# Antibody Fv variants against F1RD40

The target was the protein with UniProt accession F1RD40, of which the sequence used may represent a single domain.

Target sequence: FNISVQSGYEAISQELCVVTCLKDLTSVVDIKTSSRPAMIGSLTDGSTETFWESGDEDKNKTKSITISCVKGINASYVSVHVDNSRDIGNKVTSMIFLCGKAVEDLCRIKQIDLDSRHMGWVTSELPGGDHHVIKIELKGPENTLRVRQVKVLGWKEGESIKIAGQISASVAQQKNCEA

The site was a highly charged surface formed by strands, loops and short helices, and the binder was an antibody Fv.

Starting design: VH: QVQLVQSGAEVKKPGASVKVSCKASGYTFTSYDIHWVRQATGQGLEWMGWMYPYSGDTYYAQKFQGRVTMTRNTSISTAYMELSSLRSEDTAVYYCAREGFDYPYFDYWGQGTTVTVSS VL: QSVLTQPPSVSAAPGQKVTISCSGSSSNIWPKFVHWYQQLPGTAPKLLIYDNYVRPSGIPDRFSGSKSGTSATLGITGLQTGDEADYYCGTWDSSLSAGVVFGGGTKLTVL

The predicted pose of the binder on its target:
Amino acid sequence: FNISVQSGYEAISQELCVVTCLKDLTSVVDIKTSSRPAMIGSLTDGSTETFWESGDEDKNKTKSITISCVKGINASYVSVHVDNSRDIGNKVTSMIFLCGKAVEDLCRIKQIDLDSRHMGWVTSELPGGDHHVIKIELKGPENTLRVRQVKVLGWKEGESIKIAGQISASVAQQKNCEA
Amino acid sequence: QVQLVQSGAEVKKPGASVKVSCKASGYTFTSYDIHWVRQATGQGLEWMGWMYPYSGDTYYAQKFQGRVTMTRNTSISTAYMELSSLRSEDTAVYYCAREGFDYPYFDYWGQGTTVTVSS
Amino acid sequence: QSVLTQPPSVSAAPGQKVTISCSGSSSNIWPKFVHWYQQLPGTAPKLLIYDNYVRPSGIPDRFSGSKSGTSATLGITGLQTGDEADYYCGTWDSSLSAGVVFGGGTKLTVL
């Protein structure tokens, strides 16, 4: 797990500051959907009023969102926003999170099941290590489903972390989190 | 080294059936859908349907519904397309094609099987 | 009539550039990926471009794809006599029995 780190004395005790120093990396990752790729902009526009809706080109294949990170991008969390209360005919009732070094080499991290009225963010913590691909498999009772936002939180290599100040990707010691 | 090798040319009379085979190698056969596409002489490409080798699930283009059957034998990595009640307008080259990763594009094609329907 | 419309033929001299259009609708090209296939005389089709503009390994960069709205375009620069072939666009269409549709094909002649 590539969460940074500690600064010297009291700054290390600021684990909350380390967590709050994670950045929204959504604009610097590549996002692909299993279908209707022209609607991908609805996942990253910052609005829960727009949506990506899966298309019938998925056929019998699992509907999915795939996120690819270039070198130096370290994803720590992925979050998915769905609204089953509005998307009555397009509900998402299960999400399976996978990650790995390549799309052909993914390991399942976790499954999260959602009730039929769920509205809001669903978040998975990603395991530590050198993962370049995150896949979210989506299931629902209808032929199509909708997702309204995706966010990726993490950190970029080479960026300073204010808490530990200049802590390498591990613990270090240092100045307080600036947030 | 993905390869799709199809069975040889067939000559049939109207009303008969034909079954074309497509043997896959160089990849995990059950992981990729197989589509069938035909092409009459001097004409364009016409999609016939898809079959998912893992489950055996199929979907047929409406034009061929009721006349086409797509199957497979996973132990020999081979897909099959059978077309019944043949007519002269079914004379064409029949291709199997492998669906690409996560989207229905065709990254590898068989060499084609000529089926001639004549009285 | 094809669901996807291509010009029946185009021609140009060696070394020149051509474009081949593929016109569709909101049930196919706009929300979906468009793919291009090259069929040399007497051979099976071969994938040339997938996902609107991605070249598979082994396809030279003088082949390019683009898409705008409900139309897609294949571009070929530095024409060679070996490029003489039929070119098909293909995509998924939702308006009929949901499935793959191809354009009618464009015959490229290099003169």

Numbering is sequential along each chain and follows no antibody scheme. Binder residues always carry VH or VL, and residues without a prefix belong to the target. The site included D30, K32 and K135 on strands, P37 and the acidic pair D56 and E57 in helices, and a loop bearing K59, N60 and K61. All structures and binding effects here are computed estimates that only experiments could confirm.

Each mutant was made from the best design so far and compared with it.

Mutant 1. Combining VH Y103V in CDR-H3 with VL S94N in CDR-L3 greatly reduced predicted binding. The tyrosine had rested against S34 and E57 and hydrogen-bonded to E57, while the serine had hydrogen-bonded to D56. Valine lacks tyrosine's reach and hydroxyl, and asparagine is bulkier than serine, so either could have spoiled the fit. The mutant could not be placed reliably on the target, and neither mutation was kept.

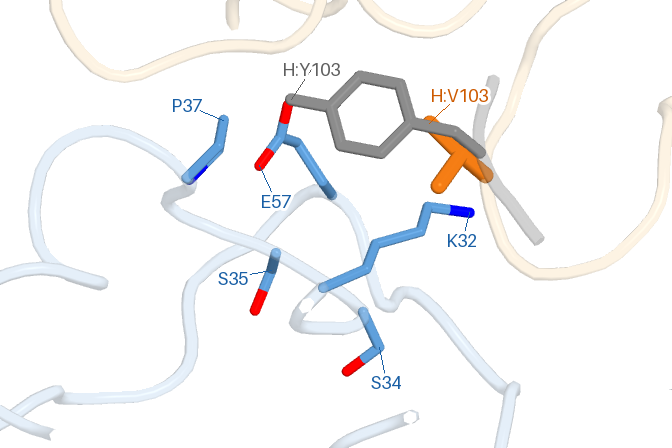
VH Y103V beside target K32, S34, S35, P37 and E57, with the old side chain gray, the new one orange and target residues blue. In every panel, a dashed line is a polar contact in that particular model; the text follows the consensus of the predictions, so the two can differ.

Mutant 2. VL F33W, in CDR-L1, ranked far worse than the starting design. The phenylalanine had lain against P37, a favorable pairing of aromatic and proline rings. The larger indole may have fitted poorly there, but the modelled complex was too uncertain to show this.

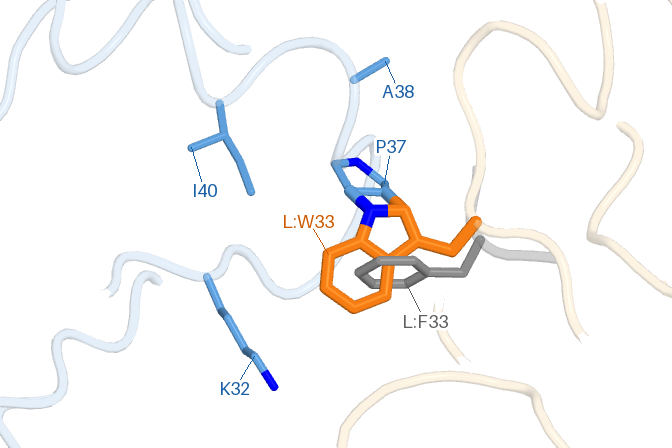
VL F33W with target K32, P37, A38 and I40.

Mutant 3. With VL F33T, predicted binding was much weaker. No dependable binding geometry emerged. A short, branched threonine probably could not cover P37 as the phenyl ring had, and the starting design stayed in place.

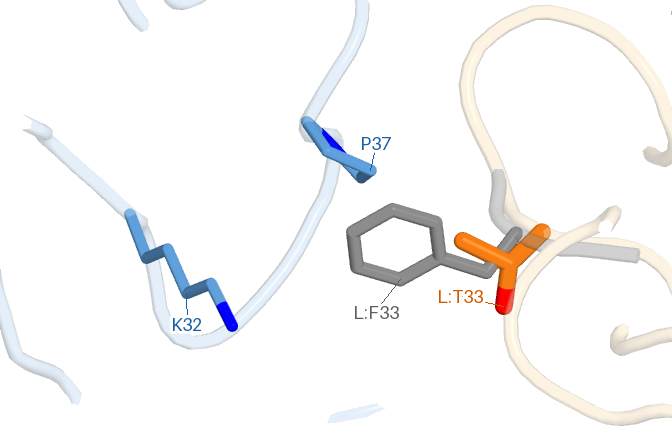
VL F33T with target K32 and P37.

Mutant 4. VH Y52N in CDR-H2, together with VL F33Y, improved the modelled interface. VH Y52 had made no consistent contact, whereas the smaller asparagine hydrogen-bonded to N60. VL Y33 preserved the ring contact with P37 and also lay against target K32. Both gains were plausible contributors, but their effects were not separated. Both mutations were carried forward.

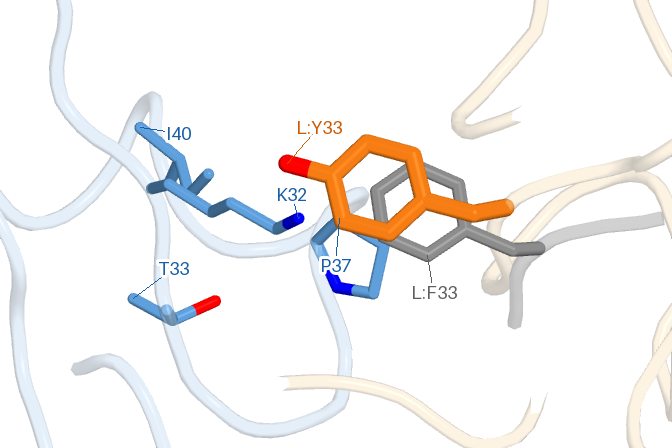
VL F33Y with target K32, T33, P37 and I40.

Mutant 5. VL D51Q, in CDR-L2, was probably inferior by the score and was not kept. The aspartate had formed a salt bridge with target K32, which neutral glutamine could only lean against. Elsewhere, VH D102 switched its salt bridge from target K32 to K135, K61 traded VH E99 for VH D33, and VH N52 lost its bond to N60. Leaving target K32 without these acidic partners may have been the main cost.

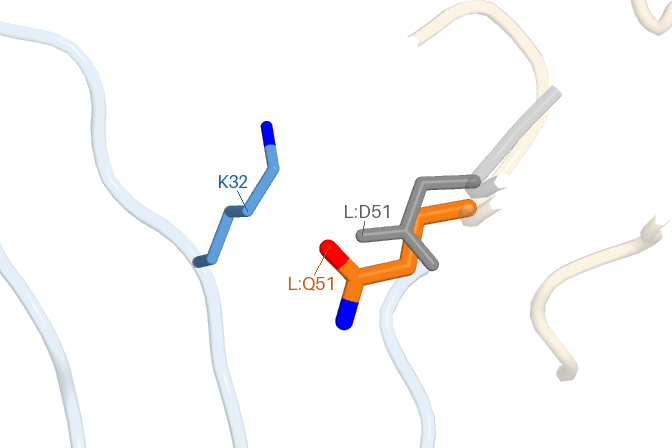
VL D51Q with target K32.

Mutant 6. Predicted binding was sharply reduced by VH E99T in CDR-H3. The glutamate had formed salt bridges with K59 and K61. Threonine is shorter and uncharged, so it presumably could not compensate these neighboring lysines, although the mutant gave no trustworthy complex to inspect. The glutamate was retained.

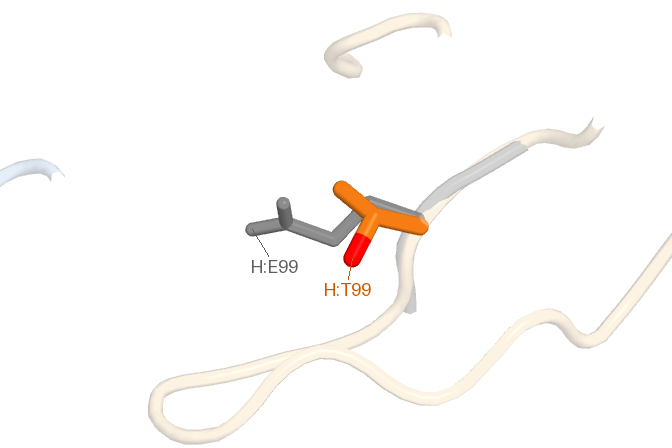
VH E99T, with the old binder overlaid on the new pose and no target residue near enough to draw.

Mutant 7. The pair VL Y33F and VL D51L ranked far worse and was dropped. Both replaced residues had engaged target K32, the tyrosine by packing and the aspartate by charge, and the new contacts could not be established. Since the starting design had accommodated phenylalanine, exchanging the acid for hydrophobic leucine was the likelier cause, though that mutation was not tested alone.

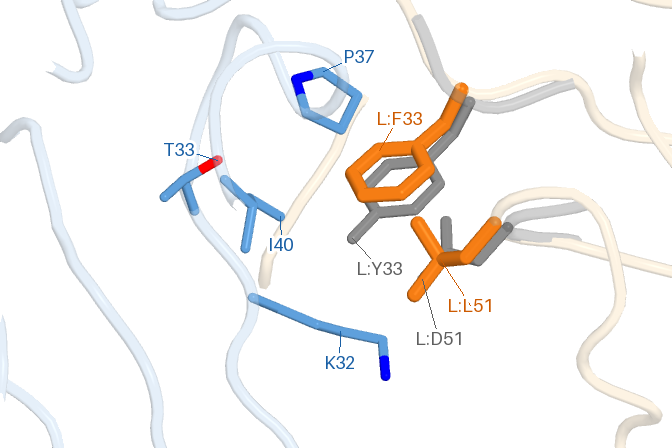
VL Y33F and VL D51L with target K32, T33, P37 and I40.

Mutant 8. VL P31S, in CDR-L1, made predicted binding much stronger and was carried forward. Local contacts did not explain this, as proline and serine alike only grazed R36, P37 and A38. Farther away, VH F101 gained a backbone hydrogen bond to target K32 and packing against T66 and K135. Salt bridges from VH D102 to target K32 and from VL K32 to D56 were lost. Removing proline's backbone constraint may have let the Fv settle differently.

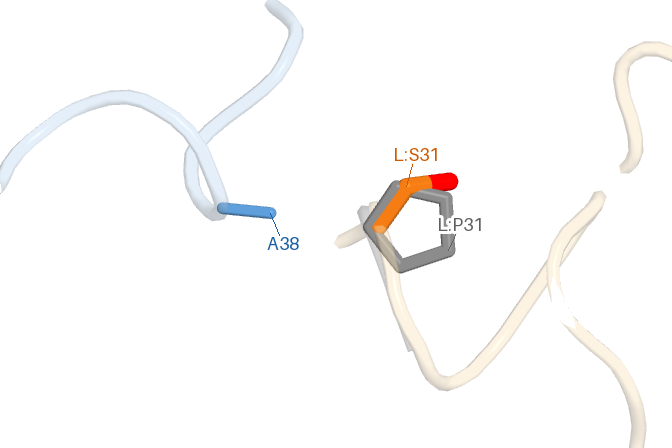
VL P31S with target A38.

Mutant 9. The modelled interface deteriorated badly with VL V54Y in CDR-L2, and it was not kept. Valine had had no lasting contact, while tyrosine hydrogen-bonded to D30 and pressed against D30 and target K32. However, VH F101 lost its backbone bond to target K32 and its contact with T66, VH D102 lost a hydrogen bond to S64, and VL K32 approached the similarly charged R36. The bulky ring seemed to win its contacts at the expense of CDR-H3.

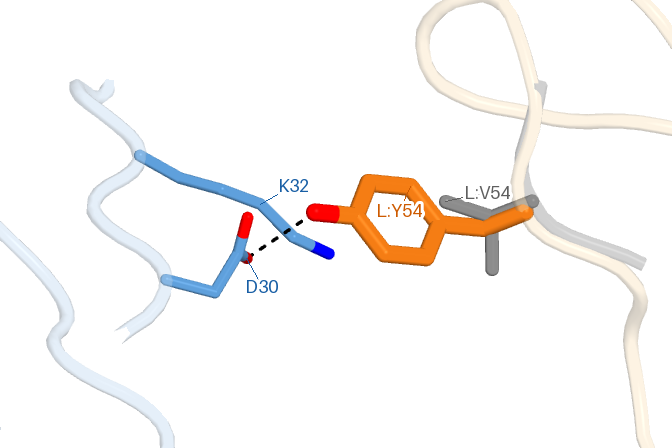
VL V54Y with target D30 and K32.

Mutant 10. VL Y33W ranked worse than the best design so far. Tryptophan still covered target K32 and P37 and also reached I40, but the tyrosine's hydrogen bond to the T33 backbone was gone. VH F101 also lost its hold on target K32, T66 and K135. Extra hydrophobic surface apparently did not repay these losses, and tyrosine stayed.

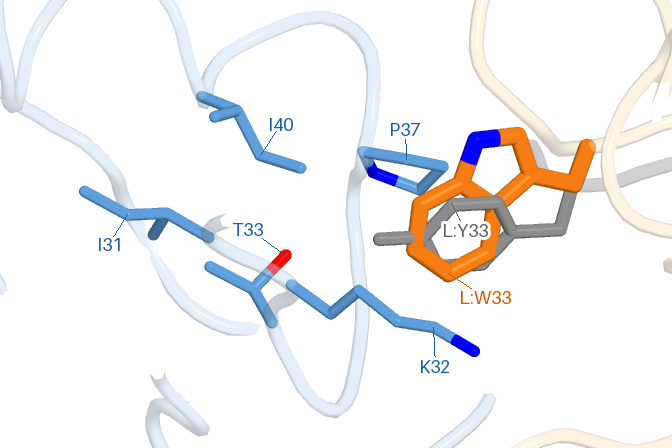
VL Y33W with target I31, K32, T33, P37 and I40.

Mutant 11. VL V54K improved predicted binding and was carried forward. Where valine had found no steady partner, lysine formed a salt bridge with D30, although VL K32 lost its own with E57. Unlike tyrosine at this position, the slender, flexible lysine appeared able to reach the acid without disturbing CDR-H3.

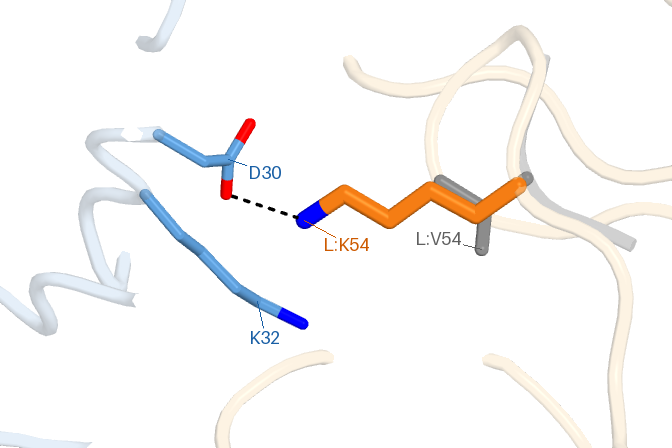
VL V54K with target D30 and K32.

Mutant 12. VH P104K, in CDR-H3, was far inferior by the score and was discarded. Lysine kept proline's packing against E57 and added a hydrogen bond to that residue's backbone, but brought a positive charge close to K61. Despite some new contacts elsewhere, VH D33 lost its salt bridge with K59, and VH W50 shifted from K59 and N60 to K61. Charge repulsion and the loss of proline's rigidity may both have contributed.

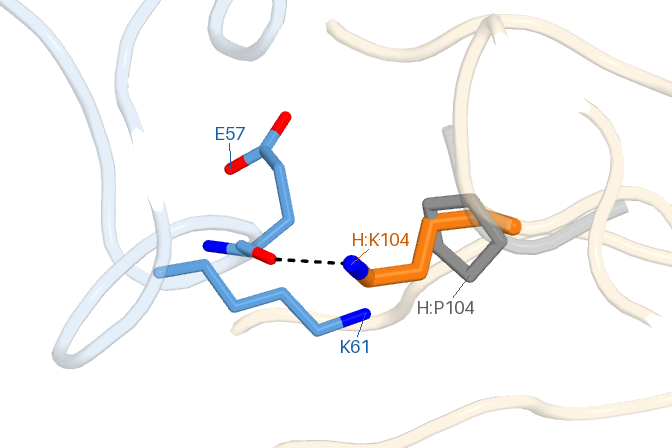
VH P104K with target E57 and K61.

Mutant 13. Predicted binding became far weaker with VL W92K in CDR-L3. Tryptophan had spread across D56, E57 and K59 and hydrogen-bonded to D56. Lysine might seem a match for the acids, but it lacks the broad ring and could be repelled by K59. This remained an inference, since the mutant's placement was unresolved. Tryptophan was retained.

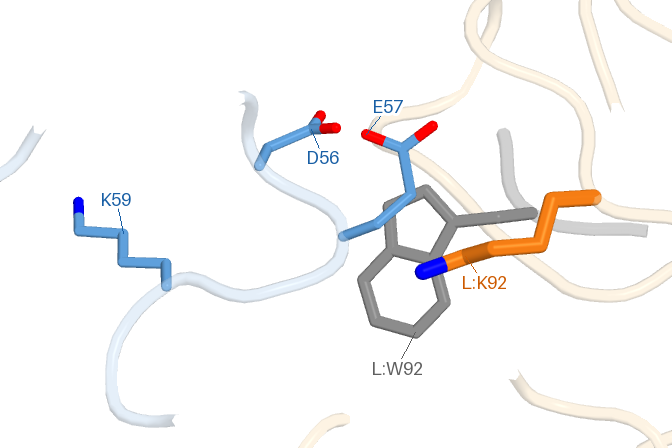
VL W92K with target D56, E57 and K59.

Mutant 14. VL A98Y, in CDR-L3, left predicted binding essentially unchanged. Alanine had only brushed D56, and tyrosine packed against it. Laying a ring beside a carboxylate may have offered little net benefit, and the mutation was not adopted.

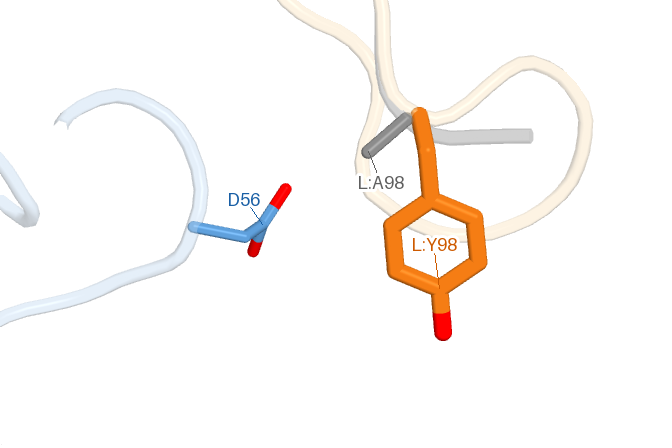
VL A98Y with target D56.

The best design overall was mutant 11, which carried VH Y52N, VL P31S, VL F33Y and VL V54K. It ranked far better than the starting design, and its interface was predicted with confidence.

Final design: VH: QVQLVQSGAEVKKPGASVKVSCKASGYTFTSYDIHWVRQATGQGLEWMGWMNPYSGDTYYAQKFQGRVTMTRNTSISTAYMELSSLRSEDTAVYYCAREGFDYPYFDYWGQGTTVTVSS VL: QSVLTQPPSVSAAPGQKVTISCSGSSSNIWSKYVHWYQQLPGTAPKLLIYDNYKRPSGIPDRFSGSKSGTSATLGITGLQTGDEADYYCGTWDSSLSAGVVFGGGTKLTVL

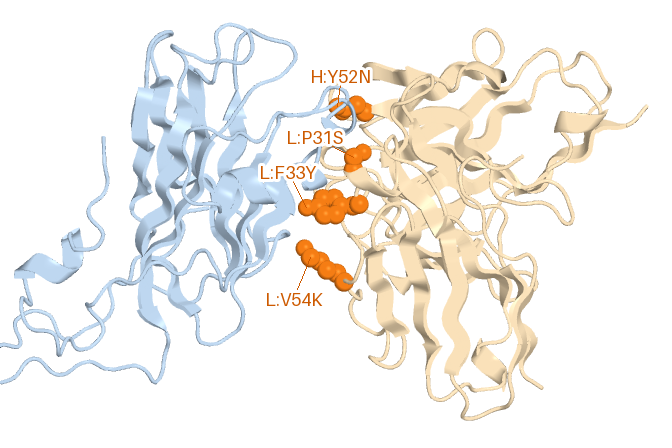
The final complex, with the target pale blue, the binder pale orange and side chains that differ from the start as orange spheres.

Overall, the predictions favored matching the site's charges locally: acids at VH 33 and VH 99 for K59 and K61, at VH 102 for K135 and probably at VL 51 for target K32, with lysine at VL 54 for D30. Aromatic residues supplied much of the modelled packing. VL W92 covered D56, E57 and K59, VH Y103 lay on S34 and E57, and VL Y33 covered target K32 and P37 while bonding to the T33 backbone. VH W50 met K59 and N60, and VH F101 met T66, V103, L106 and K135. The roles of VH D33, VH W50, VH F101 and VH D102 rested on contacts alone, as none was mutated.

The predictions also favored serine over proline at VL 31 and proline over lysine at VH 104. Asparagine at VH 52, facing N60, was supported only jointly with VL Y33, while VL 98 accepted either alanine or tyrosine. They disfavored removing the acid at VH 99, replacing interface aromatics with small or charged residues, placing a positive charge near K61, and adding bulk with tryptophan at VL 33 or tyrosine at VL 54, even when the larger side chain made new contacts of its own.